# Nanobody mutants against a HicB family antitoxin: questions and answers

Target, a type II toxin-antitoxin system HicB family antitoxin from Bacillaceae: MNKDLNYYLSLDYTVIYKKVNEKNGKEYYYGKVSELDGCHTTADTLEELLSELEEVKRDYIEIKLEHGDPIPEPMKEDKVELNGKILGCE

Binder, the starting nanobody (VHH): QVQLQESGGGLVQAGGSLRLSCAASGNTSYIMVMGWYRQAPGKEREFVASIRYSGRTYYADSVKGRFTISRDNAKNTVYLQMNSLKPEDTAVYYCAVAYNGDNGPRGEYDYWGQGTQVTVSS

Folding the sequences together gives this model.
Amino acid sequence: MNKDLNYYLSLDYTVIYKKVNEKNGKEYYYGKVSELDGCHTTADTLEELLSELEEVKRDYIEIKLEHGDPIPEPMKEDKVELNGKILGCE
Amino acid sequence: QVQLQESGGGLVQAGGSLRLSCAASGNTSYIMVMGWYRQAPGKEREFVASIRYSGRTYYADSVKGRFTISRDNAKNTVYLQMNSLKPEDTAVYYCAVAYNGDNGPRGEYDYWGQGTQVTVSS
């Protein structure tokens, strides 16, 4: 079975987000899919961000599939922590 | 590298319509977002509208209901249909494209056109 859009959408991609404070006092959210370079967006609320980011992820995958390009997959068992210093053991 | 060429600007009376086009050439694979910005003399460039590869659109509040953005992915071309034009719409209109999916007013765009003048007389 070829990996299609539904295959990639079923994968457990890593979402990273943060709140950003603008100089004028407005706030917004930035989020990205860590494994997919260039797959990021912003929104006014966290709920909107997560919804928009899912749509952006879909668009990212569709364009890659259309061009026959490889699509990175999330690492399942490669989450390796390098020694305790990374965890801030102090 | 992407080159952007805007067309369709001009002089129009208030209440009139114009349709802008912007054709992308060069490295046009993976253009995720296409959009329009405008800049009036003495003002900062402001977001007008954007459209993602899938067709999802965003509009500035000042143009909602009057402007319609669309794109033709096969031609790598974005359009802006501007209806019910007002003198306040007078500006240089810039086409922009991005490889990422961050569309809307906070989007960061990778390539910009040189602009096309739109002048709305009262």

Q: Where does the nanobody sit, and what does it touch?

A: It covers a helix of the target running from Glu52 to His67, together with the neighbouring strand and loop from Gly38 to Asp44 and Tyr28. The helix offers acids (Glu52, Glu55, Asp59, Glu62, Glu66) around a few greasy side chains (Val56, Tyr60, Ile63). The nanobody's CDR1 and CDR2 lie mostly over the helix, and its CDR3 mostly over the strand. Both chains are numbered sequentially as shown.

Q: Has any of this been tested at the bench?

A: No. The structures and the binding outcomes here are all computed, none measured. Each mutant is compared with the parent, meaning the best design so far.

## Arg52His, Asn100Thr and Arg106Tyr

Q: Claim: the Arg52His, Asn100Thr, Arg106Tyr mutant is a better binder than the parent. Agree or disagree?

A: Disagree; it is predicted to bind far worse, so the parent stays. In the parent, Arg52 (CDR2) makes salt bridges with the target's Glu52, Glu55 and Asp59, Asn100 (CDR3) rests against Gly38 and His40, and Arg106 (CDR3) pairs with Asp44 and hydrogen-bonds to Thr42. The model cannot place the three new side chains reliably. Losing two positive charges beside acids probably hurts, but the mutations' shares cannot be separated.

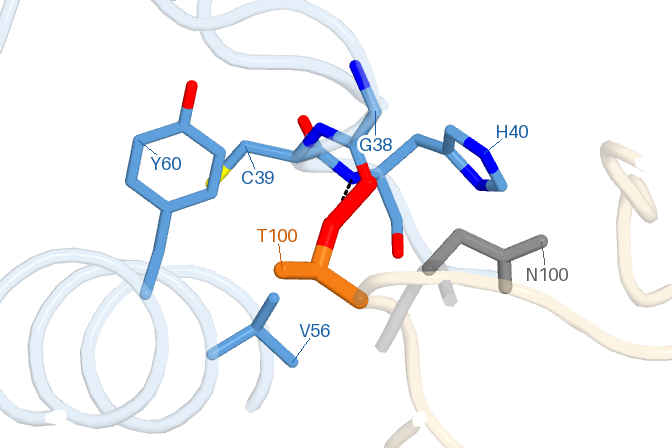
Close-up of Asn100Thr near the target's Gly38, Cys39, His40, Val56 and Tyr60, with the old side chain gray, the new one orange and the target's residues blue. The close-ups each come from a single predicted structure, whose polar contacts are dashed; the text goes by what most predictions agree on, which may be fewer bonds.

## Asn103Thr

Q: Is Asn103Thr expected to be affinity-enhancing or affinity-reducing?

A: Expected to be neither, so the parent is kept. Residue 103 (CDR3) only grazes the target's Thr41, as Asn or as Thr. Nearby, Asn100 loses its contact with Gly38 and Asp102 its backbone pairing with His40. The near-neutral result probably reflects how little this side chain does at the interface.

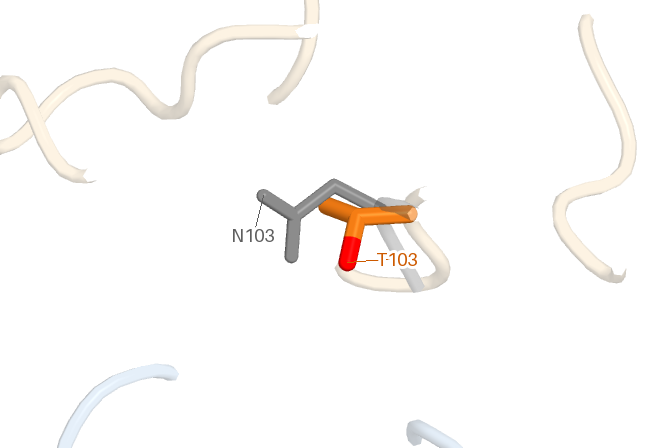
Close-up of Asn103Thr, with no target residue close enough to be drawn.

## Met32Lys, Asn100Asp and Asp102Asn

Q: Comment on whether Met32Lys, Asn100Asp and Asp102Asn together favour binding to the target.

A: They disfavour it: the mutant is predicted to bind worse, and the parent stands. Met32 (CDR1) packs on Asp59, Tyr60 and Ile63, whereas Lys32 keeps only Ile63. Asp100 has weaker contact with Gly38 and His40 than Asn100 had. Asn102 still hydrogen-bonds to His40 but no longer reaches Thr41. Arg52 also loses its salt bridge with Glu55. The loss belongs to the trio, and this mutant alone cannot say which member causes it.

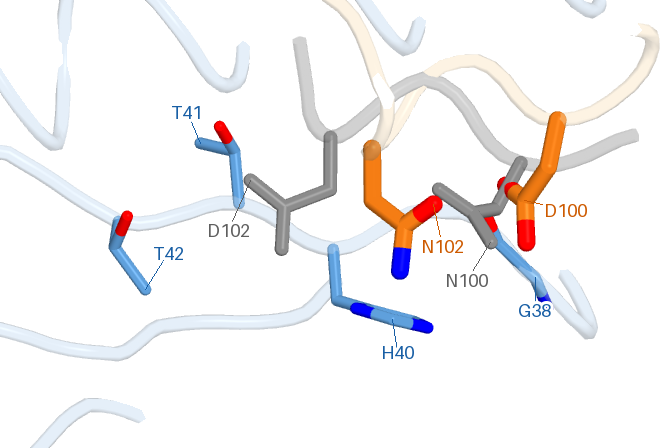
Close-up of Asp102Asn and Asn100Asp near the target's Gly38, His40, Thr41 and Thr42.

## Asn100Leu

Q: Claim: the Asn100Leu mutant is a better binder than the parent. Agree or disagree?

A: Disagree; it is predicted to bind worse, and the parent is unchanged. Asn100 touches Gly38 and His40 on the strand side; Leu100 leaves both and packs on the helix residues Tyr60 and Lys64. Asp102 also loses its backbone pairing with His40. A likely reason is that a greasy side chain does not replace the polar one beside the strand.

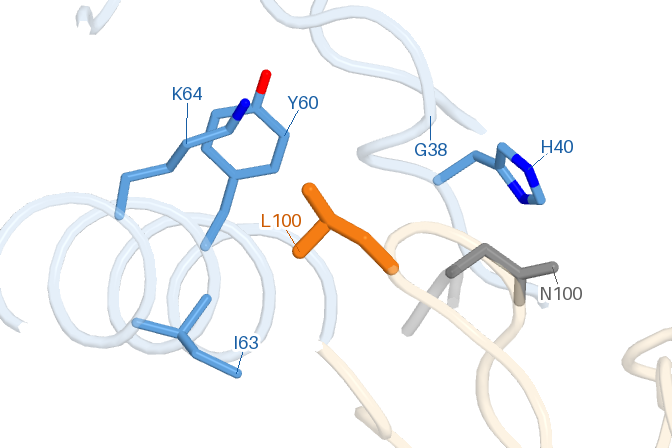
Close-up of Asn100Leu near the target's Gly38, His40, Tyr60, Ile63 and Lys64.

## Ser54Asn

Q: Is Ser54Asn expected to be affinity-enhancing or affinity-reducing?

A: Expected to be neither; the parent stays in place. Ser54 (CDR2) hydrogen-bonds to the target's Asp59. Asn54 rests against the same residue without that bond, while Asp102 gains a contact with Thr42. Both side chains are small and polar, which may be why the exchange costs so little.

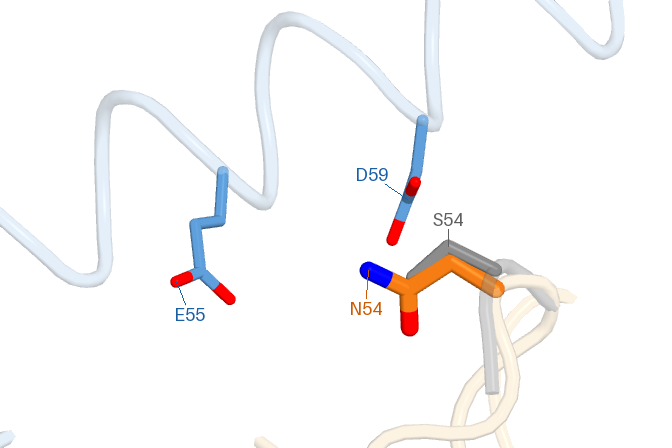
Close-up of Ser54Asn near the target's Glu55 and Asp59.

## Ile31Arg

Q: Comment on whether Ile31Arg favours or disfavours binding to the target.

A: It does neither, by prediction, so the parent is retained. Ile31 (CDR1) makes only slight contact with Ile63, while Arg31 forms a salt bridge with the target's Glu66. Against that, Ser29 loses His67 and Tyr30 loses both its contact and its hydrogen bond with Asp69. The new charge pair is perhaps offset by these losses.

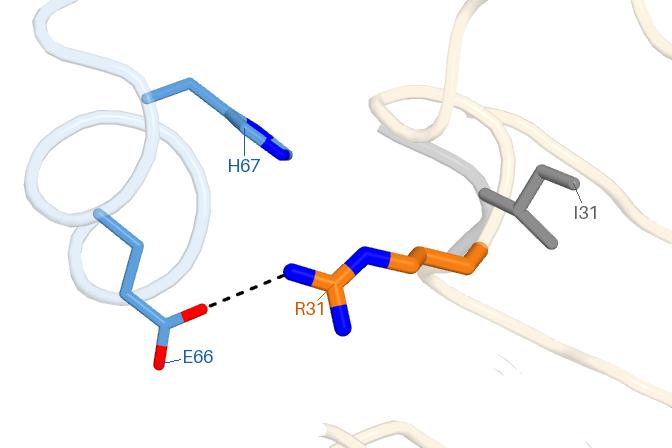
Close-up of Ile31Arg near the target's Glu66 and His67.

## Met32Val

Q: Claim: the Met32Val mutant is a better binder than the parent. Agree or disagree?

A: Disagree; the prediction is worse binding, and the parent holds. Met32 spans Asp59, Tyr60 and Ile63, but Val32 touches only Ile63. Arg52 and Arg56 each lose a salt bridge with Glu55 as well. Valine is greasy too, but shorter, so it probably cannot cover the same patch.

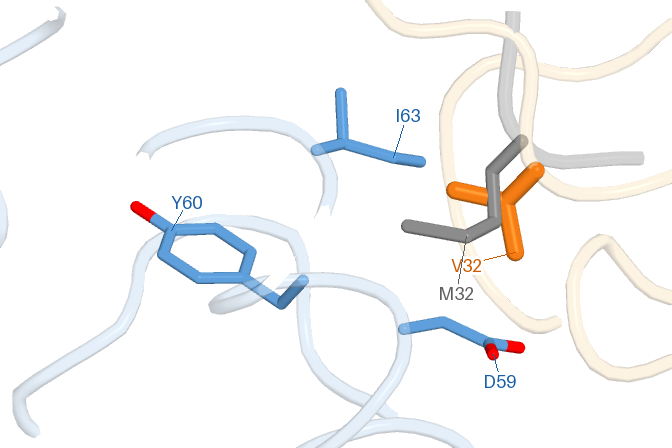
Close-up of Met32Val near the target's Asp59, Tyr60 and Ile63.

## Arg106Asp

Q: Is Arg106Asp expected to be affinity-enhancing or affinity-reducing?

A: Expected to be reducing, so the parent remains. Arg106 packs on Tyr28 and Thr42, hydrogen-bonds to Thr42 and pairs with the acid Asp44. Asp106 gives all of that up for a salt bridge with the target's Lys26. The reversed charge finds a partner, but that one contact apparently does not repay the several lost.

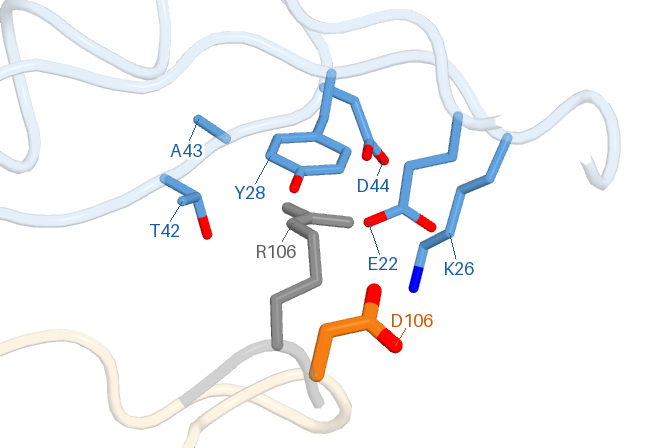
Close-up of Arg106Asp near the target's Glu22, Lys26, Tyr28, Thr42, Ala43 and Asp44.

## Asp102Asn

Q: Comment on whether Asp102Asn favours or disfavours binding to the target.

A: It favours binding, by prediction, and this mutant becomes the new parent. Residue 102 (CDR3) keeps its backbone pairing with His40, and the Asn side chain adds hydrogen bonds to Thr42, one of them to its backbone. Tyr53 and Ser54 also gain contacts with Asp59. An uncharged amide probably suits this polar strand better than an acid. Since the same mutation was part of the weaker trio with Met32Lys and Asn100Asp, it is unlikely to be what held that trio back.

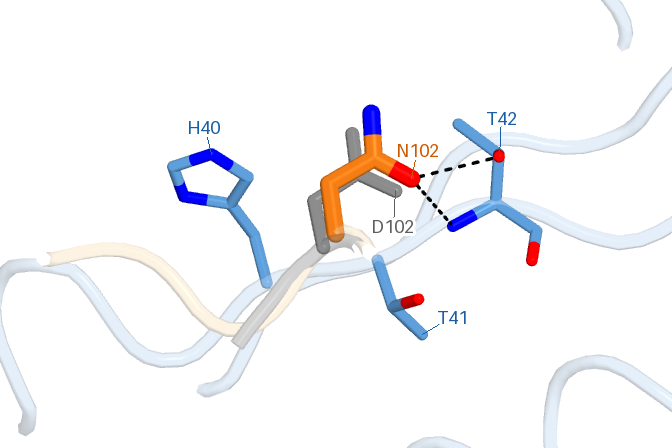
Close-up of Asp102Asn near the target's His40, Thr41 and Thr42.

## Asn100Thr

Q: Claim: the Asn100Thr mutant, now made alone and in the Asn102 parent, is a better binder than that parent. Agree or disagree?

A: Disagree; it is predicted to bind worse, and the parent does not change. Asn100 touches Gly38 and His40, while Thr100 keeps only His40. Arg52, Tyr53 and Ser54 also lose contacts with Asp59. Threonine is polar but shorter, which may explain the lost reach to Gly38.

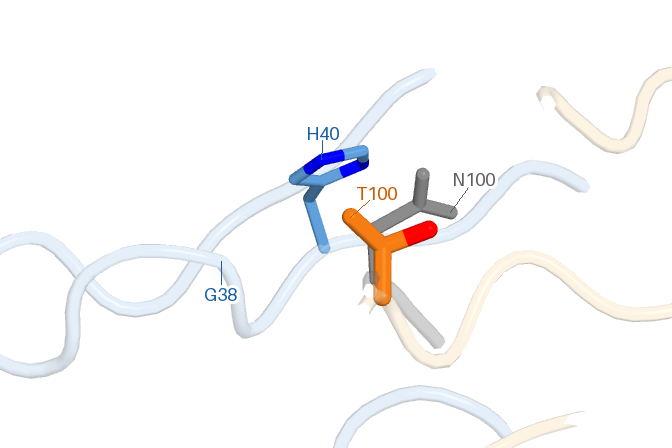
Close-up of Asn100Thr near the target's Gly38 and His40.

## Met32Phe

Q: Is Met32Phe expected to be affinity-enhancing or affinity-reducing?

A: Expected to be strongly reducing, so the parent is kept. In this parent Met32 packs on Asp59 and Tyr60; Phe32 holds Tyr60, gains Ile63 and loses Asp59. The contact list barely shrinks, so it does not account for so large a drop. A rigid aromatic ring may simply fit poorly where a flexible chain sat.

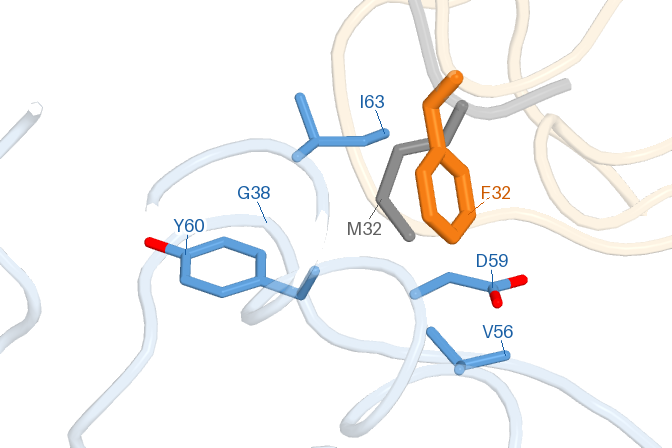
Close-up of Met32Phe near the target's Gly38, Val56, Asp59, Tyr60 and Ile63.

## Asn102Leu

Q: Comment on whether Asn102Leu favours or disfavours binding to the target.

A: It disfavours binding, according to the prediction, and the parent stands. Asn102 pairs with His40 through the backbone and hydrogen-bonds to Thr42. Leu102 packs on His40 and Thr41 but makes none of those hydrogen bonds. Leucine is similar in size but has no polar group to offer, the likely reason for the loss.

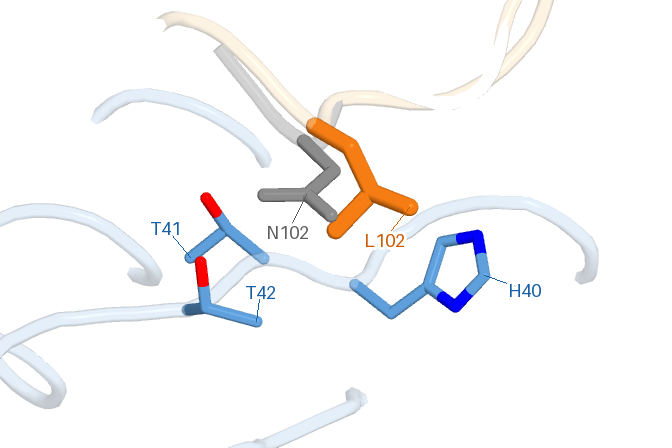
Close-up of Asn102Leu near the target's His40, Thr41 and Thr42.

## Arg106Glu

Q: Claim: the Arg106Glu mutant is a better binder than the parent. Agree or disagree?

A: Disagree; it is predicted to bind far worse, and the parent stays. Glu106 still packs on Tyr28 and forms a salt bridge with Lys26, but it loses Thr42 and Asp44 and comes near the target's Glu22, a like charge. Tyr30, Arg52 and Tyr53 each lose a helix contact too. An acid here probably meets repulsion where arginine found attraction.

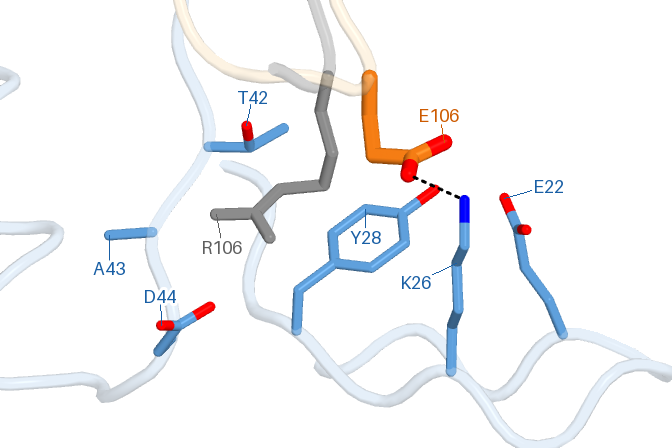
Close-up of Arg106Glu near the target's Glu22, Lys26, Tyr28, Thr42, Ala43 and Asp44.

## Met32Asn

Q: Is Met32Asn expected to be affinity-enhancing or affinity-reducing?

A: Expected to be strongly reducing; the parent is unchanged. Met32 packs on Asp59 and Tyr60, whereas Asn32 touches only Ile63. Tyr30 loses Lys64, and Arg52 and Tyr53 lose their packing on Asp59. A short polar side chain is probably a poor substitute for a long greasy one beside Tyr60 and Ile63.

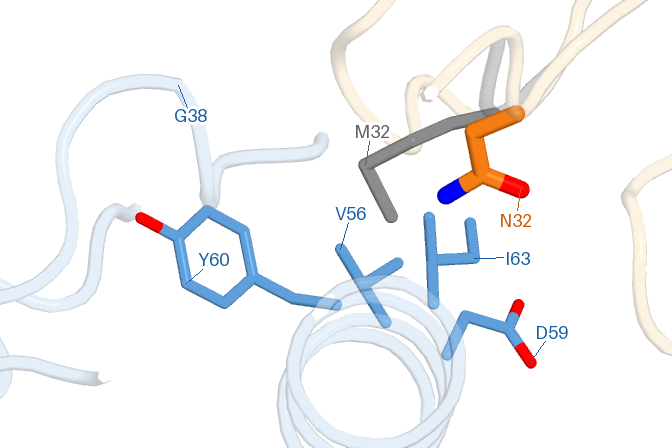
Close-up of Met32Asn near the target's Gly38, Val56, Asp59, Tyr60 and Ile63.

## Asn103His

Q: Comment on whether Asn103His favours or disfavours binding to the target.

A: It favours binding, by prediction, and the mutant is carried forward as the new parent. The contacts do not explain why. His103 only brushes Thr41 and Glu52, and although Glu108 gains a hydrogen bond to His40, Ser54 and Tyr58 each lose one to the helix.

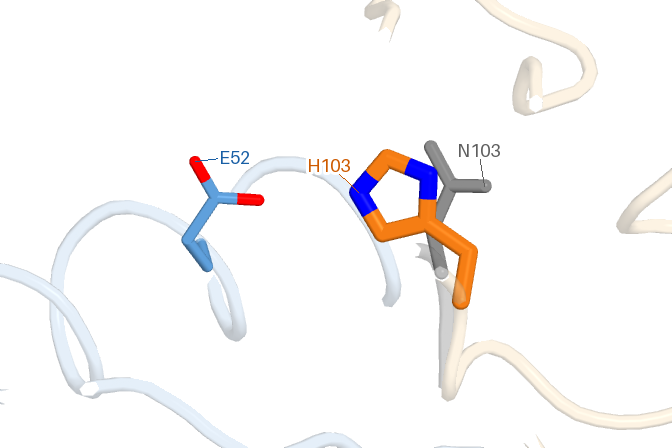
Close-up of Asn103His near the target's Glu52.

## Tyr30His, Arg52Lys and Tyr53Arg

Q: Claim: the Tyr30His, Arg52Lys, Tyr53Arg mutant is a better binder than the parent. Agree or disagree?

A: Disagree; it is predicted to bind far worse, so the parent remains. His30 loses Asp69 and touches His67 instead. Lys52 keeps the salt bridge with Glu52 but loses those with Glu55 and Asp59. Arg53 pairs with Glu66 but gives up Tyr53's packing on Asp59 and Ile63. Lysine keeps the charge yet not arginine's several partners, a plausible part of the loss, though the three mutations cannot be untangled.

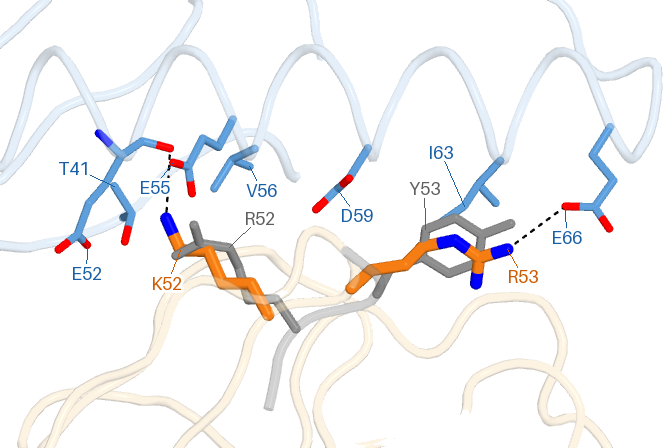
Close-up of Arg52Lys and Tyr53Arg near the target's Thr41, Glu52, Glu55, Val56, Asp59, Ile63 and Glu66.

## Ser54Arg, Asn102Tyr and Glu108Tyr

Q: Is the combination of Ser54Arg, Asn102Tyr and Glu108Tyr expected to be affinity-enhancing or affinity-reducing?

A: Expected to be strongly reducing, and the parent is retained. Arg54 gains salt bridges with Glu55, Asp59 and Glu62 but crowds the target's Arg58, a like charge. Tyr102 packs on more of the strand, including the target's Tyr30, yet loses the hydrogen bonds to Thr42. Tyr108 (CDR3) no longer holds His40. The new contacts evidently do not compensate, and no single mutation can be blamed.

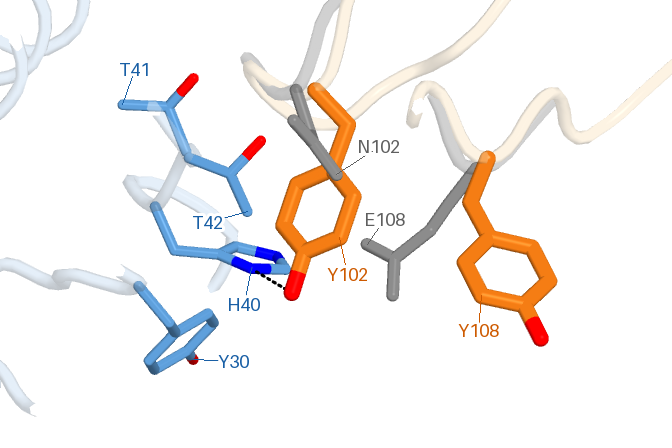
Close-up of Asn102Tyr and Glu108Tyr near the target's Tyr30, His40, Thr41 and Thr42.

## Tyr30Thr, Ile31Phe and Gly101Ala

Q: Comment on whether Tyr30Thr, Ile31Phe and Gly101Ala together favour or disfavour binding to the target.

A: They favour it: the mutant is predicted to bind better and becomes the parent. Thr30 swaps Asp69 for hydrogen bonds to His67 and still packs on Ile63. Phe31 has no steady contact with the target. Ala101 (CDR3) keeps its backbone pairing with Gly38, loses that with His40, and packs on Val56. Arg52 gains a hydrogen bond to Thr41 but loses its salt bridge with Asp59. Ala101's small greasy side chain may help against Val56, but the credit belongs to the trio.

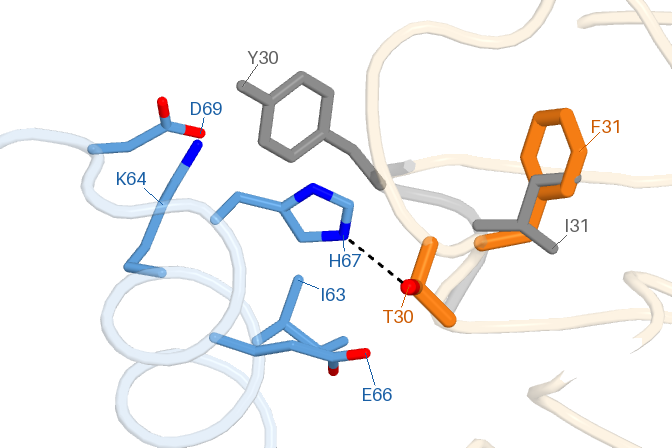
Close-up of Tyr30Thr and Ile31Phe near the target's Ile63, Lys64, Glu66, His67 and Asp69.

## The final design

Q: Which design is the overall best?

A: It is this last parent, which carries Tyr30Thr, Ile31Phe, Gly101Ala, Asp102Asn and Asn103His and is predicted to bind far better than the starting nanobody.

Binder, the final nanobody: QVQLQESGGGLVQAGGSLRLSCAASGNTSTFMVMGWYRQAPGKEREFVASIRYSGRTYYADSVKGRFTISRDNAKNTVYLQMNSLKPEDTAVYYCAVAYNANHGPRGEYDYWGQGTQVTVSS

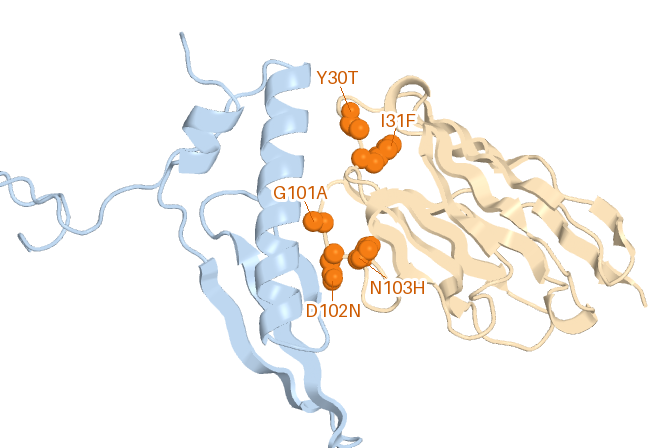
The whole final complex, with the target pale blue, the binder pale orange and the side chains that differ from the start shown as orange spheres.

## What this target wants from a binder

Q: Which positions carry the interface, and what does each need?

A: On the strand side, the predictions favor asparagine at 102, where it can hydrogen-bond to Thr42; leucine is worse, and tyrosine appears only in a losing combination. Asparagine also suits position 100, beside Gly38 and His40, since leucine and threonine each weaken the predicted binding. Position 106 favors arginine, near Asp44; both acids lose despite pairing with Lys26.

Over the helix, position 32 favors methionine. Valine, phenylalanine and asparagine all do worse alone, and every replacement loses the contact with Asp59. Arg52 and Arg56 face Glu52 and Glu55, so positive charge is sensible there, though position 52 is changed only in combinations and 56 never.

Q: Where is there freedom, and what is best avoided?

A: Position 54 accepts asparagine and position 31 accepts arginine at no clear predicted cost. Position 103 tolerates threonine and gains from histidine, for reasons the contacts leave open. Threonine at 30, phenylalanine at 31 and alanine at 101 help as a group, with their separate shares unknown. The predictions advise against acids at 106, greasy side chains at 100 or 102, and trusting one new salt bridge to repay several lost contacts.